# Reshaping a nanobody against an Echinicola glyoxalase-family protein

The target is a glyoxalase/fosfomycin resistance/dioxygenase domain-containing protein from Echinicola.

Target sequence: MIKINPYLSFDGNCKEAMTYYQHCLGGKLSFMTMADGPMAEETPHEQLTQIMHAELRNGELVLMATDMQGPDGHRPGNDMGIQLIFDDEAEIHQCFDRLAEGGEIFEPVRKQFWGDIFGVLRDKFGKKWQVLLPSNQK

Starting nanobody, numbered sequentially along its chain: QVQLVESGGGLVQAGGSLRLSCVVSGSTPHVLLEGWYRQAPGKQRELVAAIDFLGNTRYVDSVKGRFTISKDNAKKTVYLQMNSLKPEDTADYFCNLFLAERGYKNVWGQGTQVTVSS

Modelled complex:
């Protein structure tokens, strides 16, 4: 069985961002810093606090992230987004509001003419999110 | 289970070259780092080279410019190209994976001996 998990890149603020996502999404958060990992002795001192790998897990929700950068460095884009699918109306509104704090709302979360509740935002860390509560009438 | 099988070691004259291979089998859900370590008799195991999941490579100073780590994801194989070999490179060489799987763990191969004669 093939599964997909979002894997987010940050430019030194992975711990702050993932802690915030735990606040927004709930779940259990874990971090592995460069200092905690197998390459600590080979890591420049100023990089030891960078997050090598982070995971936020809440049931089927799995979100992963890193401060590590590839050869091209950190290059934020605008052509990707993460869709969160809800089964509870209060939860979709509460989660959207938390994610949108300090960010930019592109589509306010609301019931659409086809029945779904839907919203679109970019959070304060530059990540794009969509929230969806599917209509049962379809 | 993950298993690592090294090959390519042997006896070589100083100045020569060897290419070590590490074939990875089994499920590897989140490989964060792949590496080669070595251990000479009576000494602690030391890092030789590593490559992370983003493609960054790191080398111990004594091998920089002489050794190259690489990988072929299609063949599930990690390589160590060893050029300009010196007698002090003589050691058992071990492949390593660092995984995020229900916590964090290291997986090791059985090793392959490299002997560099003067």
């Amino acid at each position: 069985m093939i599964k997909i998990n979002p894997y987010l890149s940050f430019d030194g603020n992975c711990k702050e961002a993932m802690t915030y996502y735990q606040h927004c999404l709930g779940g259990k958060l874990s971090f592995m810093t460069m200092a905690d990992g197998p390459m600590a002795e080979e890591t420049p001192h100023e990089q030891l606090t960078q997050i090598m790998h982070a995971e936020l897990r809440n049931g089927e929700l799995v979100l992963m992230a890193t401060d590590m950068q590839g050869p091209d460095g950190h290059r934020p884009g605008n052509d990707m987004g993460i869709q969160l699918i809800f089964d509870d109306e209060a939860e979709i509104h509460q989660c959207f509001d938390r994610l949108a704090e300090g960010g930019e709302i592109f589509e306010p979360v609301r019931k659409q003419f086809w029945g779904d509740i839907f919203g679109v935002l970019r959070d304060k860390f530059g990540k794009k999110w969509q929230v969806l509560l599917p209509s049962n009438q379809k | 289970q993950v298993q690592l099988v090294e090959s390519g070691g042997g006896l070589v004259q100083a100045g020569g070259s060897l290419r070590l291979s590490c074939v990875v089998s089994g499920s590897t859900p989140h490989v964060l780092l792949e590496g080669w370590y070595r251990q000479a008799p009576g000494k602690q195991r030391e890092l030789v080279a590593a490559i992370d999941f983003l493609g960054n490579t790191r080398y111990v100073d004594s091998v920089k410019g002489r050794f190259t780590i690489s990988k072929d994801n299609a063949k599930k194989t990690v390589y160590l190209q060893m050029n300009s070999l010196k007698p002090e490179d003589t050691a058992d060489y071990f492949c390593n994976l660092f995984l995020a799987e229900r916590g964090y763990k290291n997986v090791w191969g059985q090793g392959t001996q490299v002997t560099v004669s003067s």

All structures and outcomes here are computed predictions, and none has been measured.

## Variant 1: isoleucine in place of Leu54, tyrosine in place of Asn56

The starting binder is our template. In its CDR2 loop, Leu54 rests against target Met68 and Gln69, while Asn56 hydrogen-bonds to the Gln69 backbone. How would you classify the effect of these swaps on predicted affinity: enhancing, neutral or detrimental?

Prediction: Strongly detrimental.

No reliable bound arrangement emerges. Tyrosine may forfeit the hydrogen bond, or isoleucine may fit poorly, but the two effects cannot be separated.

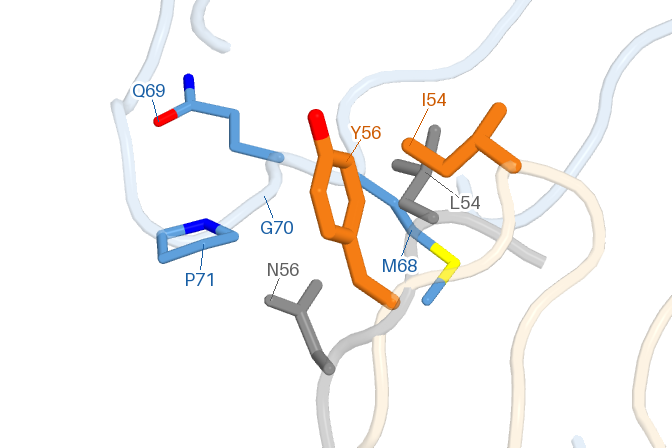
The swaps at binder positions 54 and 56 beside target Met68, Gln69, Gly70 and Pro71, with old side chains gray, new ones orange and target residues blue. Dashes in these pictures mark polar contacts in a single prediction; only those that persist from model to model count as bonds in the text.

## Variant 2: valine in place of Phe53

The binder's Phe53, in CDR2, lies against the target's strand residues Tyr7 and Thr66. So, valine here: good idea or bad idea for binding?

Prediction: Bad idea; modelled binding drops sharply.

The binder can no longer be placed with confidence. Valine is still hydrophobic, but probably lacks the reach and broad face of the ring.

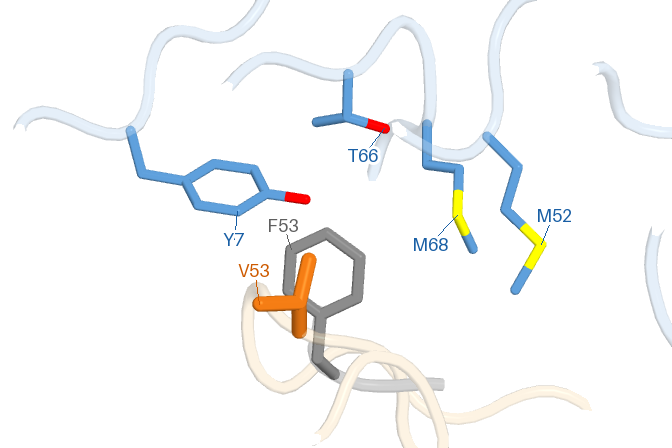
Valine in place of binder Phe53, with target Tyr7, Met52, Thr66 and Met68.

## Variant 3: histidine in place of Leu32, valine in place of Phe98

Binder Leu32, in CDR1, touches target His53, and binder Phe98, in CDR3, meets target Met32, Pro38 and Met52. Should this variant be considered a downgrade from the template?

Prediction: Yes, a large downgrade.

There is no trustworthy complex to inspect. One swap adds polarity and the other removes bulk, so either could weaken the packing on this mostly nonpolar patch.

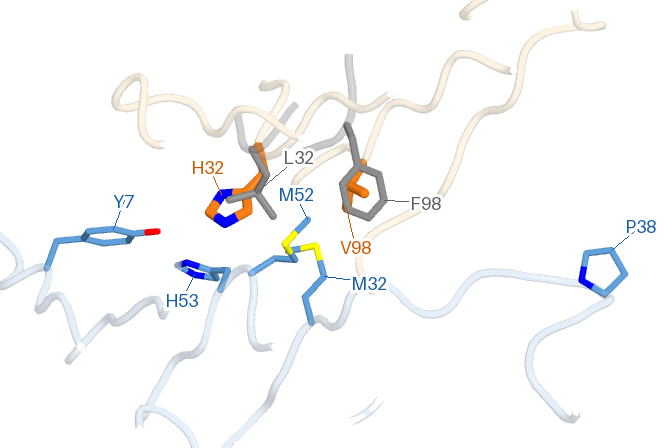
The swaps at binder positions 32 and 98, with target Tyr7, Met32, Pro38, Met52 and His53.

## Variant 4: asparagine in place of Leu54

This time CDR2's Leu54, which contacts target Met68 and Gln69, changes alone. Does asparagine render the binder less effective?

Prediction: Yes, it is expected to bind less well.

Its position on the target becomes uncertain. Asparagine is close to leucine in size but polar, which suggests that nonpolar contact with the target's Met68 matters.

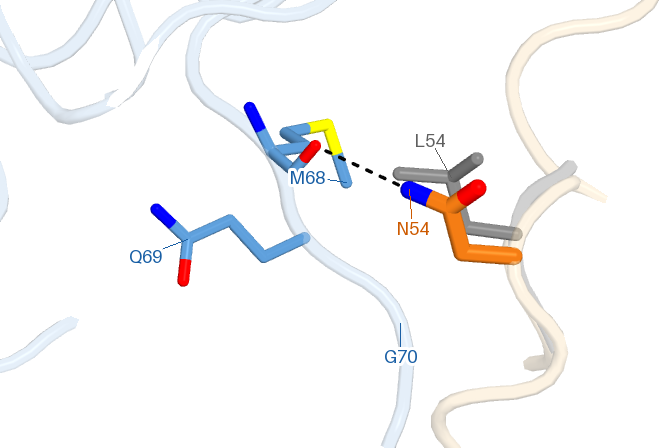
Asparagine in place of binder Leu54, with target Met68, Gln69 and Gly70.

## Variant 5: serine in place of Asn56

Recall that Asn56 in CDR2 hydrogen-bonds to the backbone of target Gln69. Suppose serine takes its place. What happens to binding?

Prediction: Probably little change at all.

Ser56 sits against target Gly70 without that bond, and binder Leu33 trades contact with target Pro38 for Met52. The hydrogen bond seems dispensable, at least when a small polar residue stands in. The template keeps Asn56.

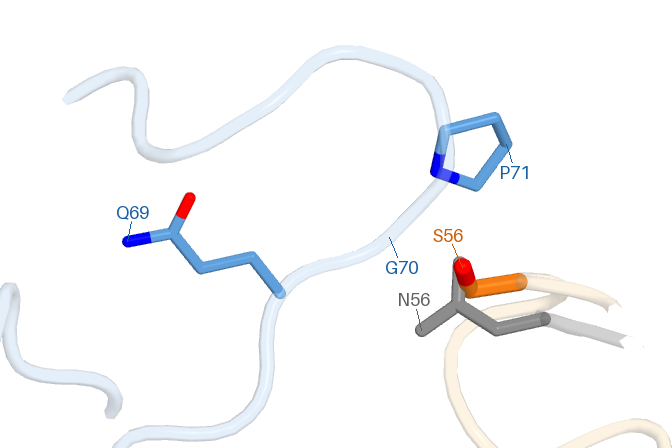
Serine in place of binder Asn56, with target Gln69, Gly70 and Pro71.

## Variant 6: isoleucine in place of Phe53

We return to the CDR2 ring that covers target Tyr7 and Thr66. Isoleucine offers one more carbon than valine. Is its effect on predicted affinity enhancing, neutral or detrimental?

Prediction: Detrimental, by a wide margin.

No convincing complex forms in the model. With both branched replacements faring badly, the site appears to need phenylalanine's size or flat aromatic shape as well as its hydrophobicity.

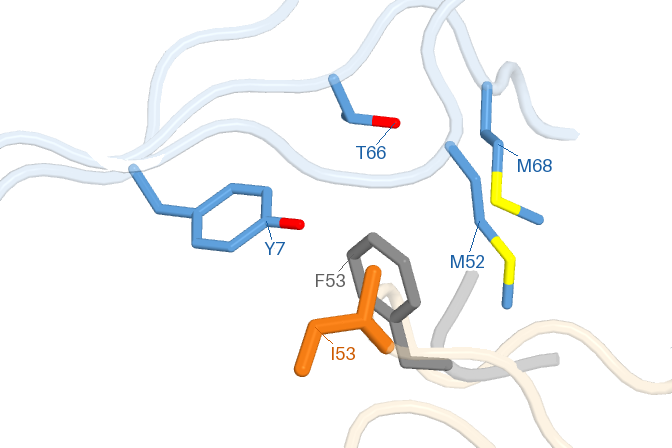
Isoleucine in place of binder Phe53, with target Tyr7, Met52, Thr66 and Met68.

## Variant 7: serine in place of Arg58, histidine in place of Phe98

Arg58 in CDR2 leans on target Met39 and hydrogen-bonds to target Thr43 and the Glu42 backbone. Phe98 in CDR3 touches target Met32, Pro38 and Met52. Both swaps together: good idea or bad idea?

Prediction: Bad idea; computed binding falls steeply.

The binder finds no dependable placement. Serine lacks arginine's reach, and histidine brings a smaller, polar ring to a greasy patch. Either or both could be responsible.

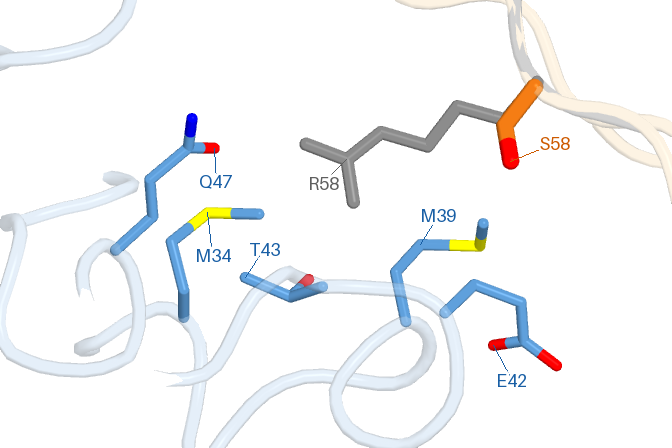
Serine in place of binder Arg58, with the variant laid onto the template's pose beside target Met39, Glu42 and Thr43.

## Variant 8: leucine in place of Asp52

Asp52 in CDR2 sits against target Met68, and leucine would give that methionine a nonpolar neighbour. Should we regard this as a downgrade from the template?

Prediction: Yes, a severe downgrade.

The bound arrangement is unresolved, and the Met68 contact does not explain why. Perhaps aspartate supports the shape of CDR2, as it often does in turns through local hydrogen bonds.

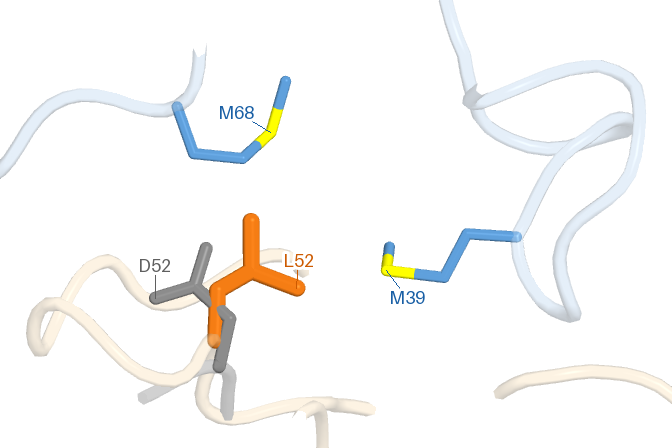
Leucine in place of binder Asp52, with target Met39 and Met68.

## Variant 9: tyrosine in place of Leu33, valine in place of Leu54

Leu33 in CDR1 contacts target Pro38 and Met39, while Leu54 in CDR2 contacts target Met68 and Gln69. Does enlarging one and trimming the other make the binder less effective?

Prediction: No, it is expected to bind more effectively.

Both positions keep their partners, with Tyr33 adding target Met52 and Val54 adding target Gly70. Binder Leu32 also gains target Met52, and binder Phe98 gains target Gly37. In exchange, binder Leu47 leaves target Glu42, binder Tyr104 leaves target His53, and binder Arg58 loses its hydrogen bond to target Thr43.

Aromatic rings pair well with methionine and proline, which may account for the gain, though neither swap is tested alone. This variant becomes the template.

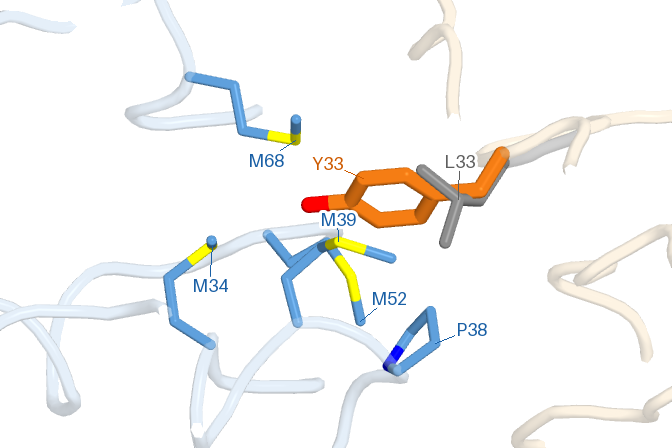
Tyrosine in place of binder Leu33, with target Met34, Pro38, Met39, Met52 and Met68.

## Variant 10: asparagine in place of Phe98

In the new template, CDR3's Phe98 nestles against target Gly37, Pro38 and Met52. Suppose asparagine goes in. What becomes of binding?

Prediction: It probably weakens a great deal.

No clear binding mode remains. This swap isolates position 98, and it suggests that a small amide cannot replace a large nonpolar ring against proline and methionine.

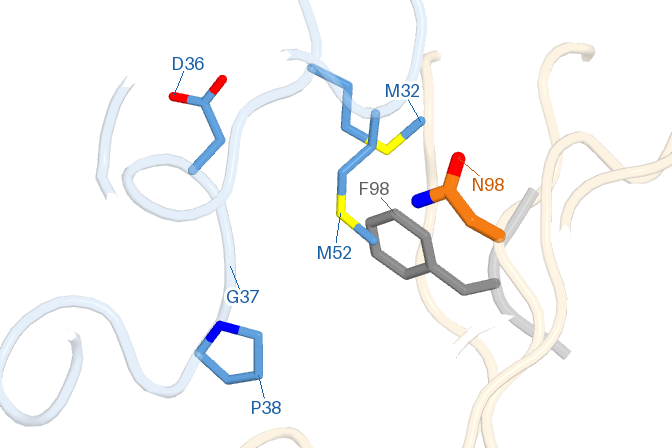
Asparagine in place of binder Phe98, with target Met32, Gly37, Pro38 and Met52.

## Variant 11: tryptophan in place of Tyr33, tyrosine in place of Val54

Tyr33 in CDR1 touches target Pro38, Met39 and Met52, and Val54 in CDR2 follows the target loop from Met68 to Gly70. Are larger side chains enhancing, neutral or detrimental for predicted affinity?

Prediction: Detrimental.

Trp33 holds target Pro38 and Met39 but exchanges Met52 for Met68. Tyr54 keeps the loop contacts and adds a hydrogen bond to target Ser9. However, binder Phe53 loses target Thr66, and binder Asn56 loses target Gly70. The added bulk may displace these neighbours at a cost the new bond cannot repay.

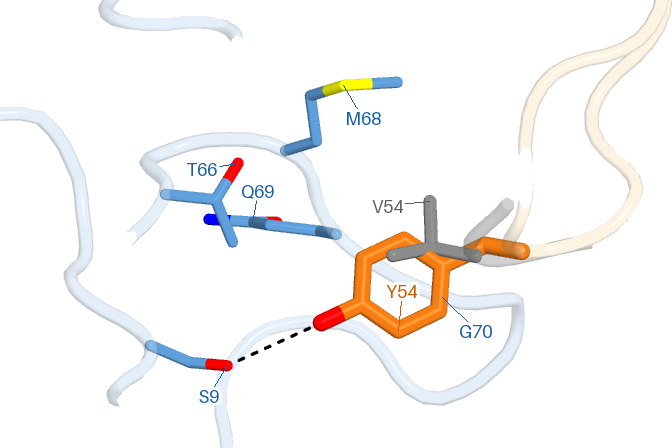
Tyrosine in place of binder Val54, with target Ser9, Thr66, Met68, Gln69 and Gly70.

## Variant 12: lysine in place of Tyr33, glutamate in place of Phe98

The binder's Tyr33 and Phe98 converge from CDR1 and CDR3 on target Pro38 and Met52. Opposite charges here: good idea or bad idea?

Prediction: Bad idea; modelled binding is much weaker.

The binder has no well-defined seat on the target. Burying charges means stripping away their water, and this nonpolar patch probably offers little in return.

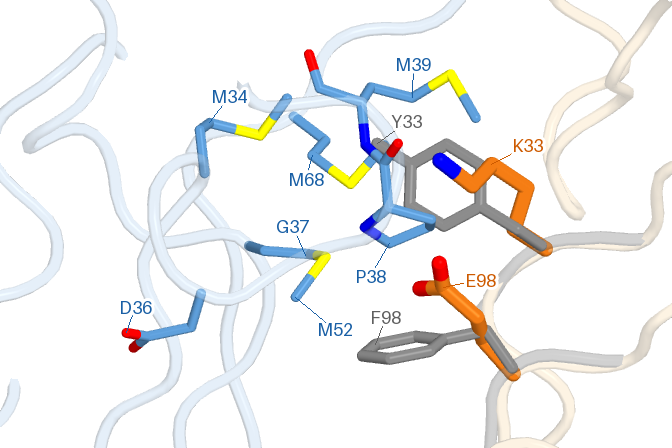
The swaps at binder positions 33 and 98, with the variant laid onto the template's pose near target Asp36, Pro38, Met39 and Met52.

## Variant 13: arginine in place of Tyr33, valine in place of Gly55

CDR1's Tyr33 lies among target Pro38, Met39 and Met52, whereas CDR2's Gly55 only grazes target Pro71. Would you call this variant a downgrade from the template?

Prediction: Yes, a major downgrade.

The modelled complex is too uncertain to read. Arginine's charge may suit the methionines poorly, and valine may strain a turn that relies on glycine's flexibility. We cannot tell which matters more.

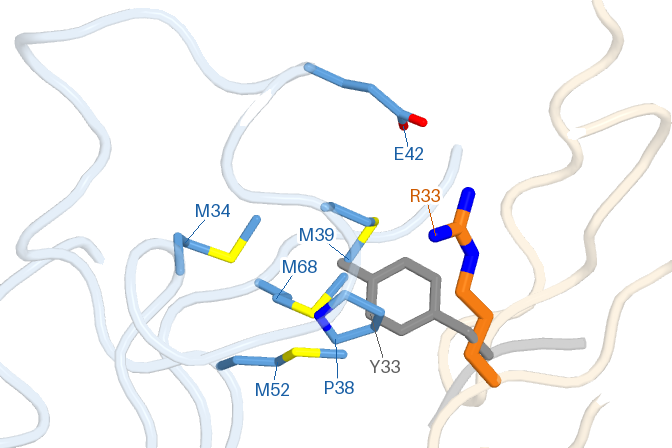
Arginine in place of binder Tyr33, with target Pro38, Met39, Glu42 and Met52.

## Variant 14: proline in place of Tyr104

In the template, CDR3's Tyr104 rests on target Met32. Does proline leave the binder less effective?

Prediction: No, computed binding improves.

Pro104 retains the Met32 contact. Elsewhere, binder His30 gains target His53, and binder Arg58 forms a salt bridge with target Glu42. Proline may stiffen CDR3, or its smaller ring may let the binder settle more snugly. Pro104 joins the template.

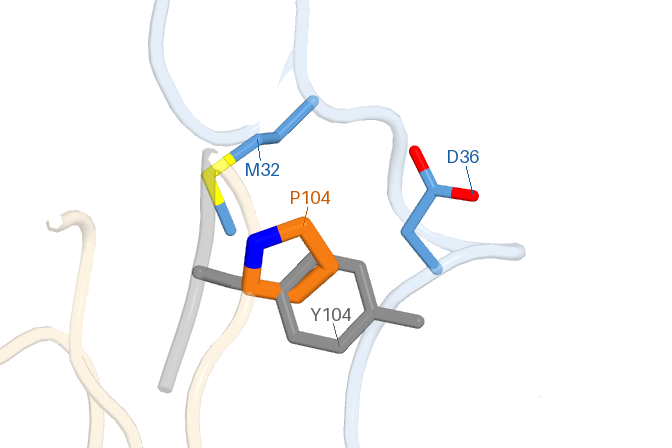
Proline in place of binder Tyr104, with target Met32 and Asp36.

## Variant 15: histidine in place of Arg58, aspartate in place of Glu101

CDR2's Arg58 now touches target Met39 and Glu42, with a salt bridge to the latter. CDR3's Glu101 has no consistent target partner. Suppose both swaps are made. What happens to binding?

Prediction: It likely improves.

His58 touches only target Met39, and Asp101 likewise finds no lasting partner. These contacts do not explain the gain, though they suggest the salt bridge is dispensable. Both swaps enter the template, and neither can be credited alone.

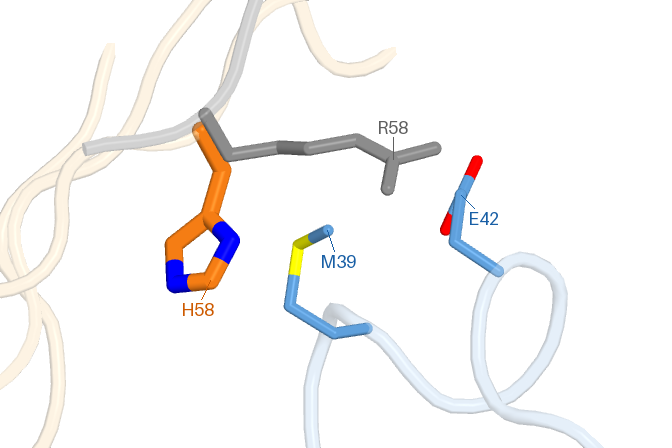
Histidine in place of binder Arg58, with target Met39 and Glu42.

## Variant 16: tryptophan in place of His58, methionine in place of Pro104

His58 in CDR2 meets target Met39, and Pro104 in CDR3 meets target Met32. How do you classify these swaps for predicted affinity: enhancing, neutral or detrimental?

Prediction: Heavily detrimental.

The binder adopts a different pose. Trp58 contacts target Met34 and Met68 and hydrogen-bonds to target Gln50, while Met104 has no stable hold on the target. Tryptophan may be too large for the earlier arrangement, or CDR3 may shift with a flexible chain replacing the ring. The template is unchanged.

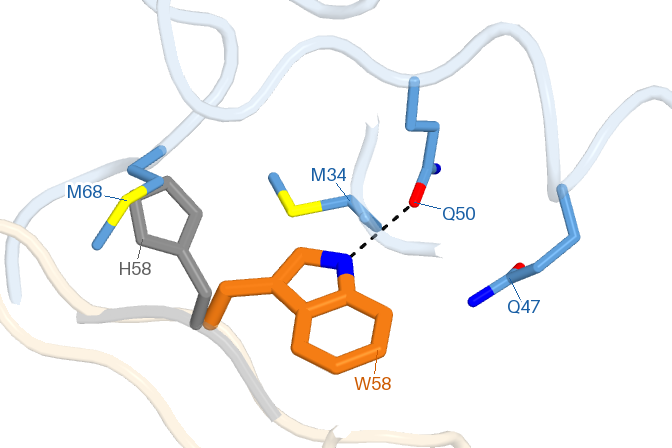
Tryptophan in place of binder His58, with the old binder laid onto the new pose beside target Met34, Gln47, Gln50 and Met68.

## What does this target want from a binder?

The best design is variant 15, carrying Tyr33, Val54, His58, Asp101 and Pro104. It is predicted to bind far better than the starting nanobody, although confidence in its modelled interface is only moderate.

Final sequence: QVQLVESGGGLVQAGGSLRLSCVVSGSTPHVLYEGWYRQAPGKQRELVAAIDFVGNTHYVDSVKGRFTISKDNAKKTVYLQMNSLKPEDTADYFCNLFLADRGPKNVWGQGTQVTVSS

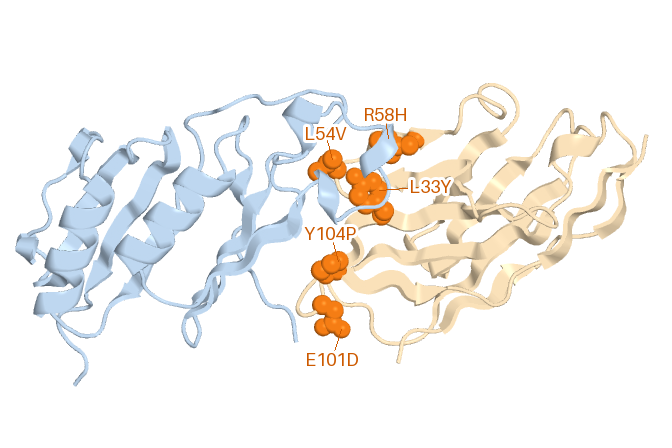
The whole final complex, with the target pale blue, the binder pale orange and the side chains that differ from the start as orange spheres.

The predictions favor aromatic rings against this methionine-rich surface. Single swaps make the clearest case for binder Phe53, on target Tyr7, Thr66 and Met68, and binder Phe98, on target Met32, Gly37, Pro38 and Met52. They also support keeping binder Asp52, despite its nonpolar neighbour. Binder Tyr33, among target Pro38, Met39, Met52 and Met68, is favored together with a compact Val54 along the target's Met68 to Gly70 loop.

Around that core, the predictions favor binder Pro104 against target Met32, and binder His58 against target Met39, the latter tested only alongside Asp101. Binder position 56 accepts either asparagine or serine.

They disfavor smaller side chains at binder position 53, a small polar one at 54 or 98, and leucine at 52. Paired swaps also caution, less decisively, against charge at 33 or 98 and against tryptophan at 33 or 58 or tyrosine at 54 or 56. Overall, predicted binding seems to depend more on well-fitted nonpolar packing than on any one hydrogen bond or salt bridge to the target.